Client: The target is a bacterial Trm112 family protein: MSGLNPELLEILVCPDTRRSLKLADASLVERVNQFIRSGKVTNRGGQKVTEPVDGGLTPEGSGPQLFYPIREEIPVLLVEEGISLESLKD

My starting antibody Fv is: VH: EVKLVESGGGLVQPGGSLKLSCAASGINFKDYSMSWVRQTPEKRLEWVAYISQGSSTKYYPDTVKGRFTISRDNAKNSLYLQMSSLRSEDTAMYYCARYEYDKILPGFMDVWGAGTTVTVSS VL: DIQMTQSPSSLSASLGGKVTITCKASQDVKSRFAWYQHKPGKGPRLLIQYAKTLQPDIPSRFTGSGSGRDYSFSISNLEPEDIAIYYCLQDGVISTFGGGTQLEIK

Backbone model:
Amino acid sequence: MSGLNPELLEILVCPDTRRSLKLADASLVERVNQFIRSGKVTNRGGQKVTEPVDGGLTPEGSGPQLFYPIREEIPVLLVEEGISLESLKD
Amino acid sequence: EVKLVESGGGLVQPGGSLKLSCAASGINFKDYSMSWVRQTPEKRLEWVAYISQGSSTKYYPDTVKGRFTISRDNAKNSLYLQMSSLRSEDTAMYYCARYEYDKILPGFMDVWGAGTTVTVSS
Amino acid sequence: DIQMTQSPSSLSASLGGKVTITCKASQDVKSRFAWYQHKPGKGPRLLIQYAKTLQPDIPSRFTGSGSGRDYSFSISNLEPEDIAIYYCLQDGVISTFGGGTQLEIK
Repeated sequence: MSGLNPELLEILVCPDTRRSLKLADASLVERVNQFIRSGKVTNRGGQKVTEPVDGGLTPEGSGPQLFYPIREEIPVLLVEEGISLESLKD
Repeated sequence: EVKLVESGGGLVQPGGSLKLSCAASGINFKDYSMSWVRQTPEKRLEWVAYISQGSSTKYYPDTVKGRFTISRDNAKNSLYLQMSSLRSEDTAMYYCARYEYDKILPGFMDVWGAGTTVTVSS
Repeated sequence: DIQMTQSPSSLSASLGGKVTITCKASQDVKSRFAWYQHKPGKGPRLLIQYAKTLQPDIPSRFTGSGSGRDYSFSISNLEPEDIAIYYCLQDGVISTFGGGTQLEIK
């Protein structure tokens, strides 16, 4: 699993909304990481997220604004590991 | 052993209502998204409702949207389908199904019940 | 909405033979595609997911292939227990089954 395979990315779906996923852009990743470094991120499973992410996957289209972490090129597509982007605020 | 058991089927008149239940055992029910699927008398399979683990997402095809409501009670390990404004074309065997739980490749409906029959007839 | 055209609607074949069932989607479904077997009195059984990945306990004489819009499913060395209705499924926000194929063995 060296790098996120483009063919794998095409078949990935959000475990909640079942919509296709896309890579988060660098600005979104950095915004999420700023909140993580501030200790302000709790995932949907209720666990505090303390380690910065290398990237993320977000559902395409309308619906819940979710972010699934990628660390060392490995995504974790579990509902409880998702981060609600609407919950991120100063 | 994972087991899904549907109940609540029966005979109902057109325009009537019926609530189906699906009891899950042998799994941590709250971890699984679920669907209802029906088989018509013509042996067609038709997906009719989807619900995510925490009920934040629900989907229906246009054929039942506005008439059917999927819900779940994770504390009771139970899935429900409230059907209203029933029509003869809703006559079918109704199955509940769970989606495989996988952290990388979200799976397909892998465990199904044996079904409960709904007959909509005058 | 995605339409799934499954062919043929029925098949009759000899024991030990081979059959092939096809499904064509109205648009690219990106291999989010599965094959199910359904026998009376039971719920459907998942045989193959992601177009070609066999589920545990499914014999290797069942095979799946295809991509994009065009998918195939084959059973070789037919056995009496293979008498069933077979369905393709595309998975997504909307899930759509093919019309089914009744397999008989004579």

What does the site look like?

Consultant: The target offers a polar patch around Asp16, Arg18 and Arg44, and a hydrophobic surface including Ile11, Val13, Pro15 and Ile74 through Val79, flanked by Glu10 and Glu80. Numbering runs sequentially along each chain. All structures and outcomes here are computed predictions, with no measured affinities behind them.

Client: So if I introduce heavy-chain Tyr50Pro + light-chain Lys30Tyr + Arg32Gly, does predicted binding go down?

Consultant: Yes, it drops sharply, so the starting design remains the current lead. Heavy-chain Tyr50 originally hydrogen-bonds to the target's Asp16 backbone, while light-chain Lys30 and Arg32 rest against target Glu10 and Val13. The variant cannot be placed reliably, and no single swap can be blamed.

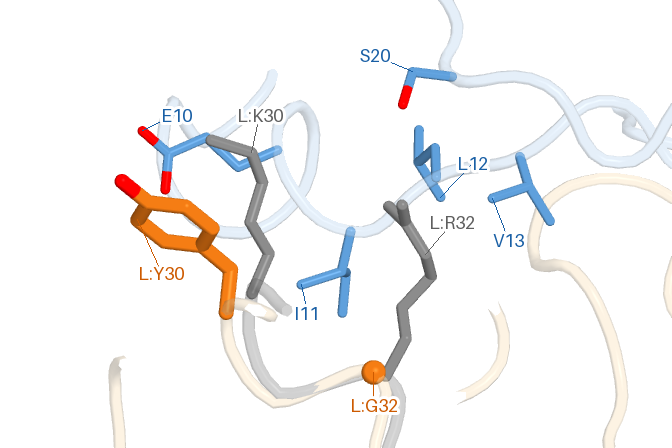
Light-chain Lys30Tyr + Arg32Gly are overlaid on the earlier pose near target Glu10 and Val13, with old side chains gray, new ones orange and target residues blue. The close-ups each come from a single predicted structure, whose polar contacts are dashed; the text counts only contacts that most of the models share.

Client: Does heavy-chain Lys103Arg improve the fit with the target?

Consultant: Yes, predicted binding improves, making this the current lead. Either CDR-H3 residue pairs backbone to backbone with target Leu77 and touches Leu78. Arginine also reaches target Val76, and heavy-chain Tyr101 gains a hydrogen bond to the target's Val79 backbone. The longer side chain may seat the loop better.

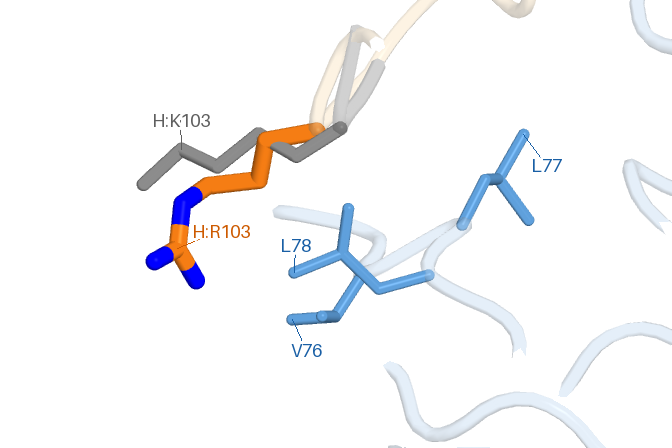
Heavy-chain Lys103Arg is shown beside target Val76, Leu77 and Leu78.

Client: Is light-chain Arg32Gln expected to enhance or reduce affinity?

Consultant: It is expected to reduce it. In CDR-L1, glutamine escapes the like charge of target Arg18 and bonds to the Ile11 backbone, but gives up Val13. Heavy-chain Tyr101 also loses its hydrogen bonds to target Val79 and Glu80. Those losses may outweigh the relief from repulsion.

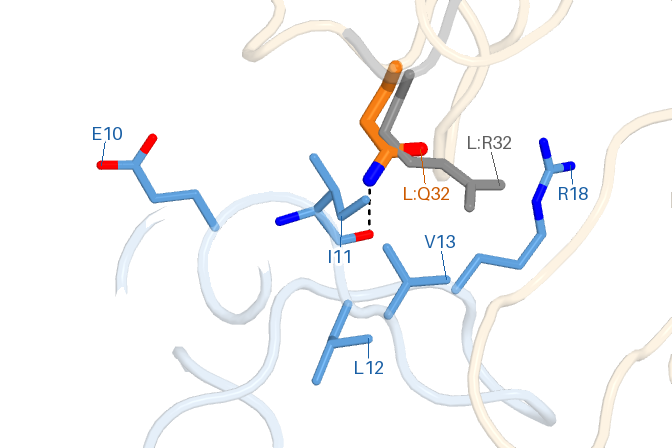
Light-chain Arg32Gln is shown with target Ile11, Val13 and Arg18.

Client: Is the heavy-chain Gly54Asp variant predicted to be the better binder?

Consultant: No, it is predicted comparable, and the lead stays. This CDR-H2 glycine has no stable contact. Aspartate forms a salt bridge with target Arg44 but approaches Asp16, so attraction and repulsion may cancel.

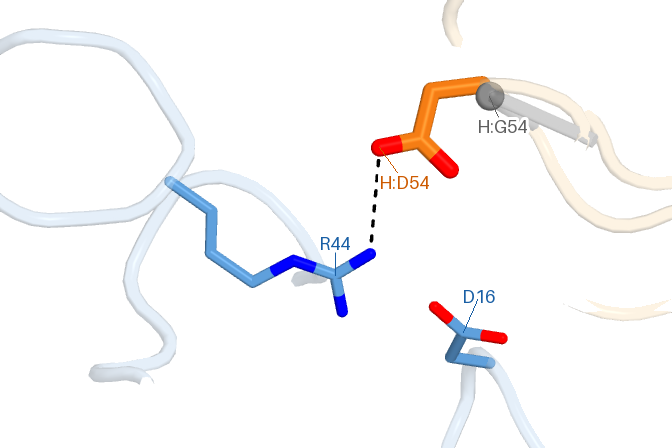
Heavy-chain Gly54Asp is shown near target Asp16 and Arg44.

Client: If I combine heavy-chain Gly54Asp + Pro106Val + light-chain Ser31Lys, does modelled binding fall?

Consultant: No, it rises, and all three join the current lead. Heavy-chain Asp54 again pairs with target Arg44, while the CDR-H3 valine keeps target Val13 and Pro15 but loses Leu77. Light-chain Lys31 only grazes target Glu10 and Ile11. A backbone hydrogen bond to target Arg18 passes from heavy-chain Gly107 to light-chain Gly92. These contacts single out no cause.

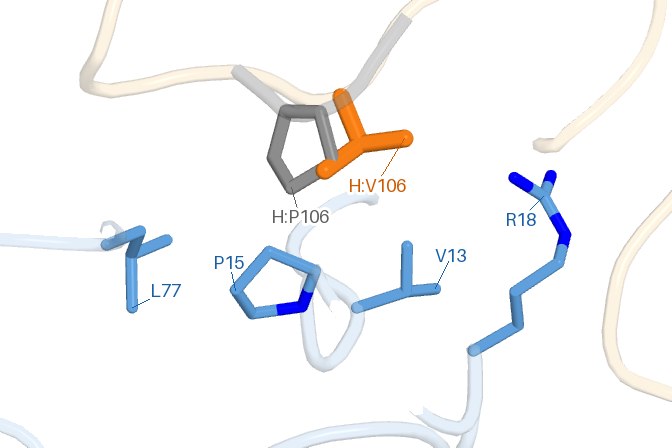
Heavy-chain Pro106Val is shown with target Val13, Pro15, Arg18 and Leu77.

Client: Does light-chain Arg32Tyr improve complementarity?

Consultant: No, predicted binding worsens greatly. The lead's arginine bonds to the target's Ile11 backbone and lies against Ile11 and Val13. Tyrosine keeps that packing and bonds instead to target Ser20 and the Glu10 and Leu12 backbones, while light-chain Lys31 gains a salt bridge with target Glu10. The contacts don't explain the drop.

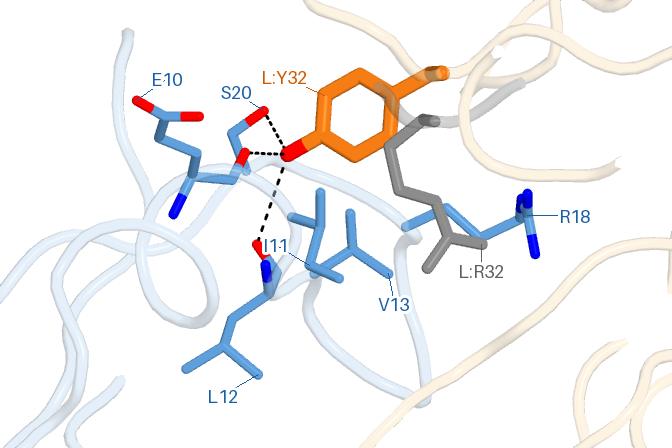
Light-chain Arg32Tyr is shown with target Glu10 through Val13 and Ser20.

Client: Should heavy-chain Ser56Gly + Arg103Glu + light-chain Val93Glu raise or lower affinity?

Consultant: They are expected to lower it. Glycine removes the CDR-H2 serine's hydrogen bonds to target Asp16 and Arg44. Heavy-chain Glu103 preserves the backbone pairing, and light-chain Glu93 in CDR-L3 adds a salt bridge with target Arg19. The missing hydroxyl is a plausible cost, though this round doesn't isolate it.

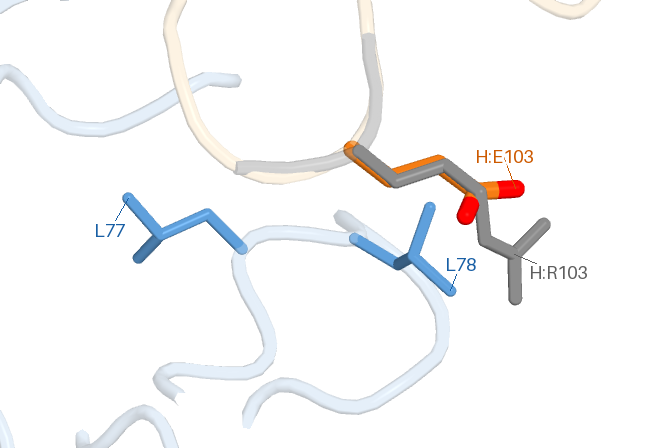
Heavy-chain Arg103Glu is shown beside target Leu77 and Leu78.

Client: Is light-chain Arg32Asn predicted to bind better?

Consultant: No, it is predicted far worse. Arginine's contacts with target Ile11 and Val13 disappear, with nothing lasting in their place. Asparagine is probably too short to reach.

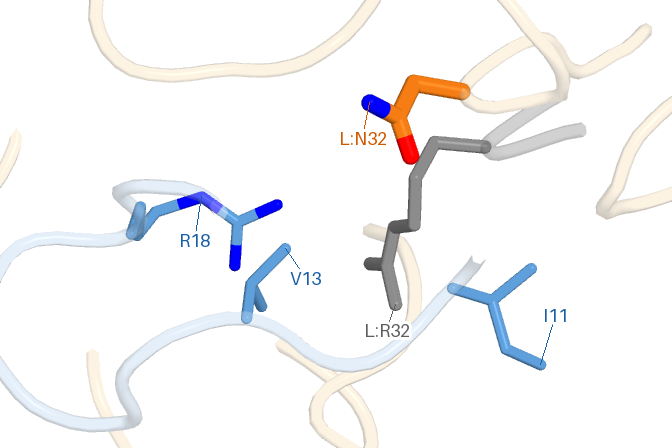
Light-chain Arg32Asn is shown with target Ile11, Val13 and Arg18.

Client: If I make the reversal heavy-chain Val106Pro, does predicted binding go down?

Consultant: No, it holds steady, and valine stays. Proline keeps target Val13 and trades Pro15 for Leu77. The bond to target Arg18 returns to heavy-chain Gly107, and light-chain Arg32 loses its bond to target Ile11. Either compact nonpolar residue seems to suit, so valine alone probably doesn't explain the earlier gain.

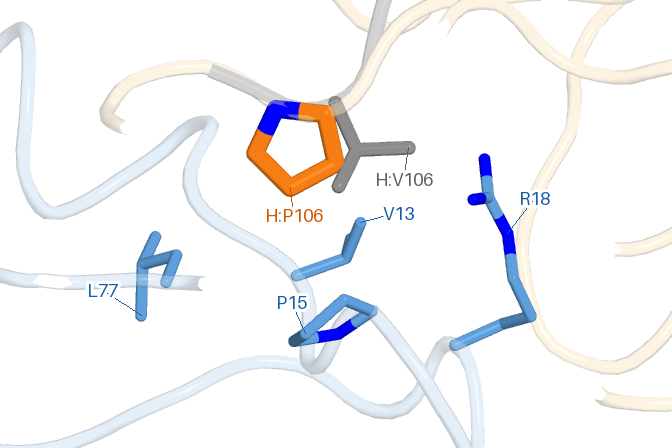
Heavy-chain Val106Pro is shown with target Val13, Pro15 and Leu77.

Client: Does heavy-chain Leu105Val improve the interface?

Consultant: No, predicted binding is essentially unchanged, and leucine stays. The shorter CDR-H3 side chain keeps target Ile11 but loses Leu8. Heavy-chain Ile104 picks up target Pro75, perhaps compensating.

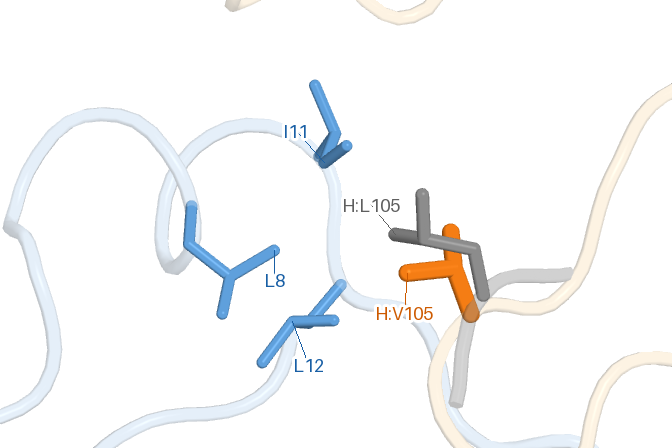
Heavy-chain Leu105Val is shown near target Leu8, Ile11 and Leu12.

Client: Is heavy-chain Thr57Asn + Leu105Val + light-chain Lys31Val + Gly92Pro expected to strengthen or weaken binding?

Consultant: It is expected to weaken it severely, and no dependable pose emerges. In the lead, heavy-chain Thr57 bonds to target Asp16, and the light-chain Gly92 backbone to target Arg18. Proline could distort CDR-L3, but that is conjecture. Heavy-chain Leu105Val is tolerated alone, which points to the other swaps or the combination.

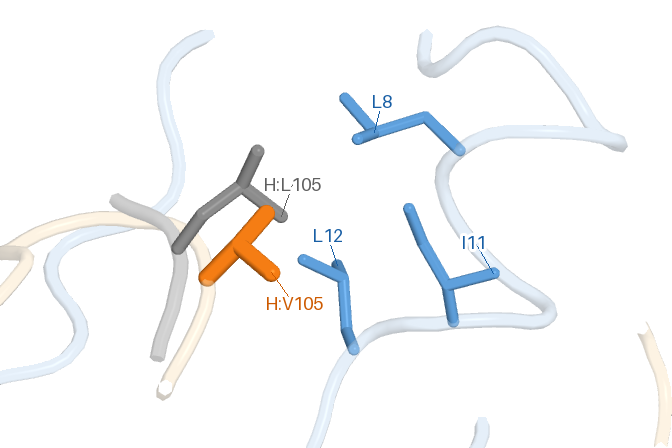
Heavy-chain Leu105Val from this combination is shown with target Leu8, Ile11 and Leu12.

Client: Is heavy-chain Ser56His + Arg103Ile + light-chain Lys31Gln + Arg32Met predicted to beat the current lead?

Consultant: No, it is predicted much worse. Histidine keeps the bond to target Asp16 but loses Arg44, while isoleucine retains the backbone pairing and shifts from target Leu78 to Val76. Glutamine makes no persistent contact. Methionine touches target Ile11 without arginine's hydrogen bond or Val13 contact, and light-chain Gly92 releases target Arg18. Several losses may add up.

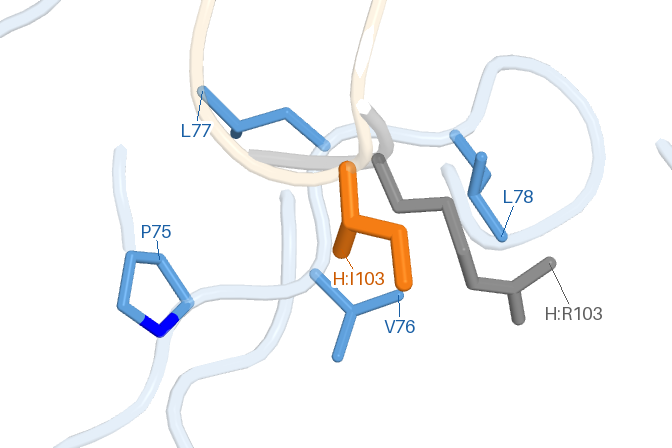
Heavy-chain Arg103Ile is shown along target Pro75 through Leu78.

Client: With heavy-chain Ser56Asp + Thr57Ser + Tyr101Phe + light-chain Arg32Phe, does computed binding drop?

Consultant: Yes, steeply, and the pose is too uncertain to read. Aspartate could put negative charge beside target Asp16. The phenylalanines also lack the polar groups with which the lead can bond to the target's Leu77 and Ile11 backbones. Any of these might contribute.

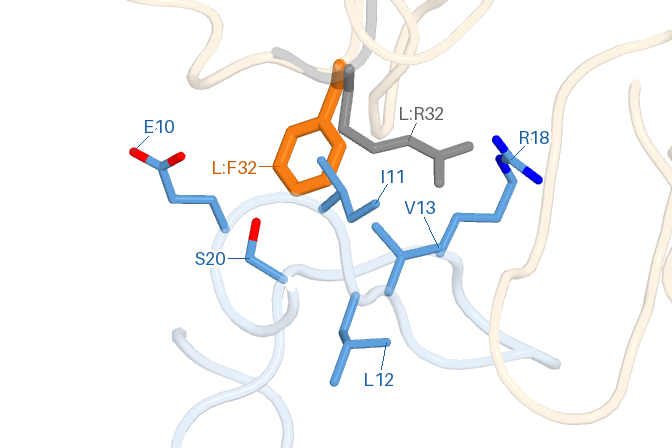
Light-chain Arg32Phe is overlaid on the earlier pose near target Ile11, Val13 and Arg18.

Client: Does heavy-chain Tyr101Asn give a better fit?

Consultant: Yes, predicted binding improves, and this becomes the current lead. The CDR-H3 tyrosine bonds to the target's Leu77 backbone and presses against Leu77 and Leu78, whereas asparagine only brushes them and Pro15. However, heavy-chain Gln53 and Arg103 now reach target Val79 and Val76, respectively. Removing the ring may let neighbours settle closer.

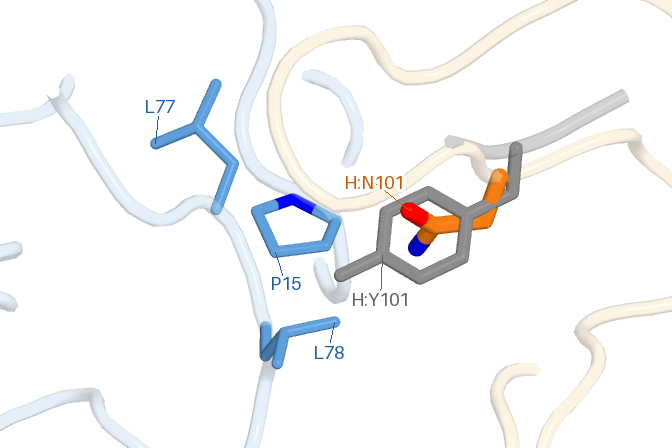
Heavy-chain Tyr101Asn is shown with target Pro15, Leu77 and Leu78.

Client: Is heavy-chain Asp54Ser + Ser56Arg + Thr57Trp + light-chain Tyr50Asn expected to enhance or reduce affinity?

Consultant: It is expected to reduce it greatly. Serine forfeits the salt bridge to target Arg44, and arginine pairs with target Asp16 but brings positive charge near Arg44. Tryptophan keeps target Asp16 and spreads onto Thr17 and Pro64. Light-chain Asn50 still touches target Ile11, while heavy-chain Arg103 loses target Val76. Repulsion and crowding around CDR-H2 are possible causes.

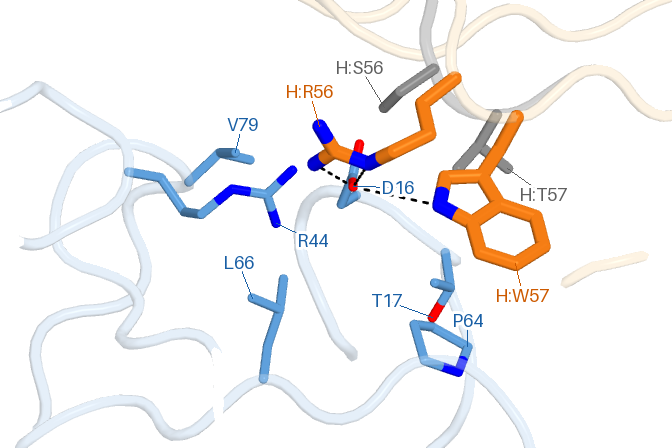
Heavy-chain Ser56Arg + Thr57Trp are shown with target Asp16, Thr17, Arg44 and Pro64.

Client: Is heavy-chain Asp31Lys + Tyr32Asp + Gln53Pro + Glu100Tyr predicted to be the better binder?

Consultant: Yes, it is predicted better, and all four enter the current lead. In CDR-H1, lysine forms a salt bridge with target Glu80 where aspartate has no stable partner. Proline keeps the contact with target Val79, and heavy-chain positions 32 and 100 remain unengaged. Heavy-chain Ser33 gains a bond to the target's Pro15 backbone, while heavy-chain Ile104 and Val106 reach target Ile74 and Leu77. The charge match plausibly helps, but the credit belongs to the set.

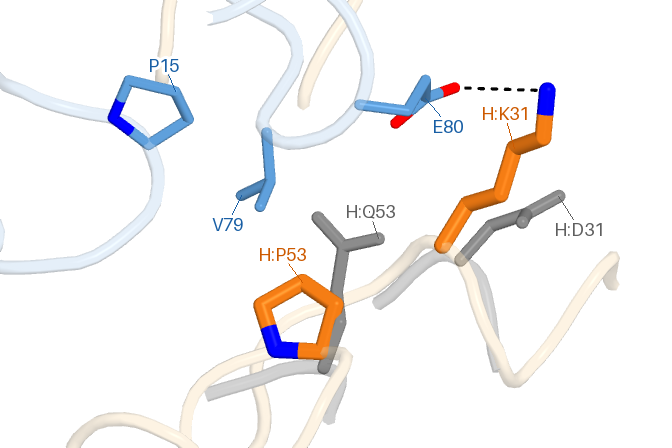
Heavy-chain Asp31Lys + Gln53Pro are shown with target Pro15, Val79 and Glu80.

Client: So if I introduce heavy-chain Thr57Ser, does predicted binding go down?

Consultant: No, it holds steady, and threonine stays. Both residues touch and hydrogen-bond to target Asp16, suggesting that threonine's methyl group adds little.

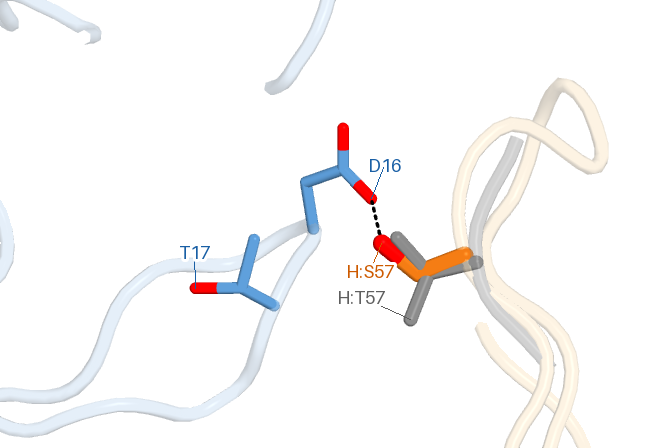
Heavy-chain Thr57Ser is shown beside target Asp16 and Thr17.

Client: Which design comes out best overall?

Consultant: The current lead, predicted to bind far better than the start, with a confidently modelled interface: VH: EVKLVESGGGLVQPGGSLKLSCAASGINFKKDSMSWVRQTPEKRLEWVAYISPDSSTKYYPDTVKGRFTISRDNAKNSLYLQMSSLRSEDTAMYYCARYYNDRILVGFMDVWGAGTTVTVSS VL: DIQMTQSPSSLSASLGGKVTITCKASQDVKKRFAWYQHKPGKGPRLLIQYAKTLQPDIPSRFTGSGSGRDYSFSISNLEPEDIAIYYCLQDGVISTFGGGTQLEIK

It carries heavy-chain Asp31Lys + Tyr32Asp + Gln53Pro + Gly54Asp + Glu100Tyr + Tyr101Asn + Lys103Arg + Pro106Val and light-chain Ser31Lys.

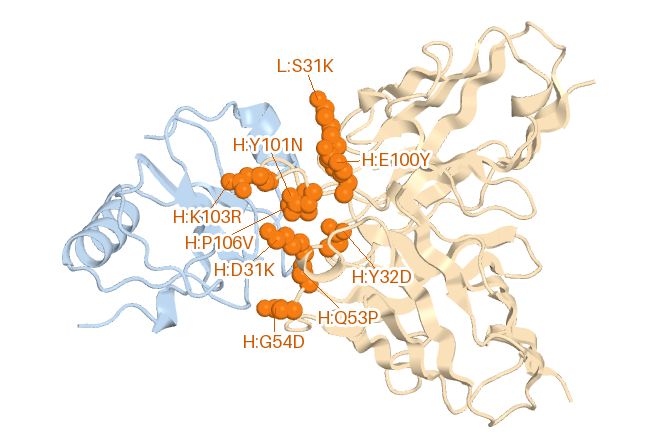
The whole final complex shows the target in pale blue and the binder in pale orange, with side chains changed from the start as orange spheres.

Client: What does this target want from a binder?

Consultant: The predictions favor small hydroxyl side chains at heavy-chain 52, 56 and 57 around target Asp16. Target Arg18 is met by heavy-chain Tyr50 and Tyr99 and by the negative charge of light-chain Asp91.

Over the hydrophobic surface, they favor nonpolar residues at heavy-chain 104 through 106, with leucine or valine at 105 and valine or proline at 106. Alongside, they prefer heavy-chain Asn101 to tyrosine and Arg103 to lysine, both bonding to the target's Leu77 backbone in the final model. Heavy-chain Lys31 facing target Glu80 looks useful, though its effect is never isolated.

They also favor keeping light-chain Arg32 against target Ile11 and Val13, since glutamine, tyrosine and asparagine each fare worse. More tentatively, because the evidence comes from combined swaps, they argue against replacing heavy-chain Ser56 or putting proline at heavy-chain 50 or light-chain 92.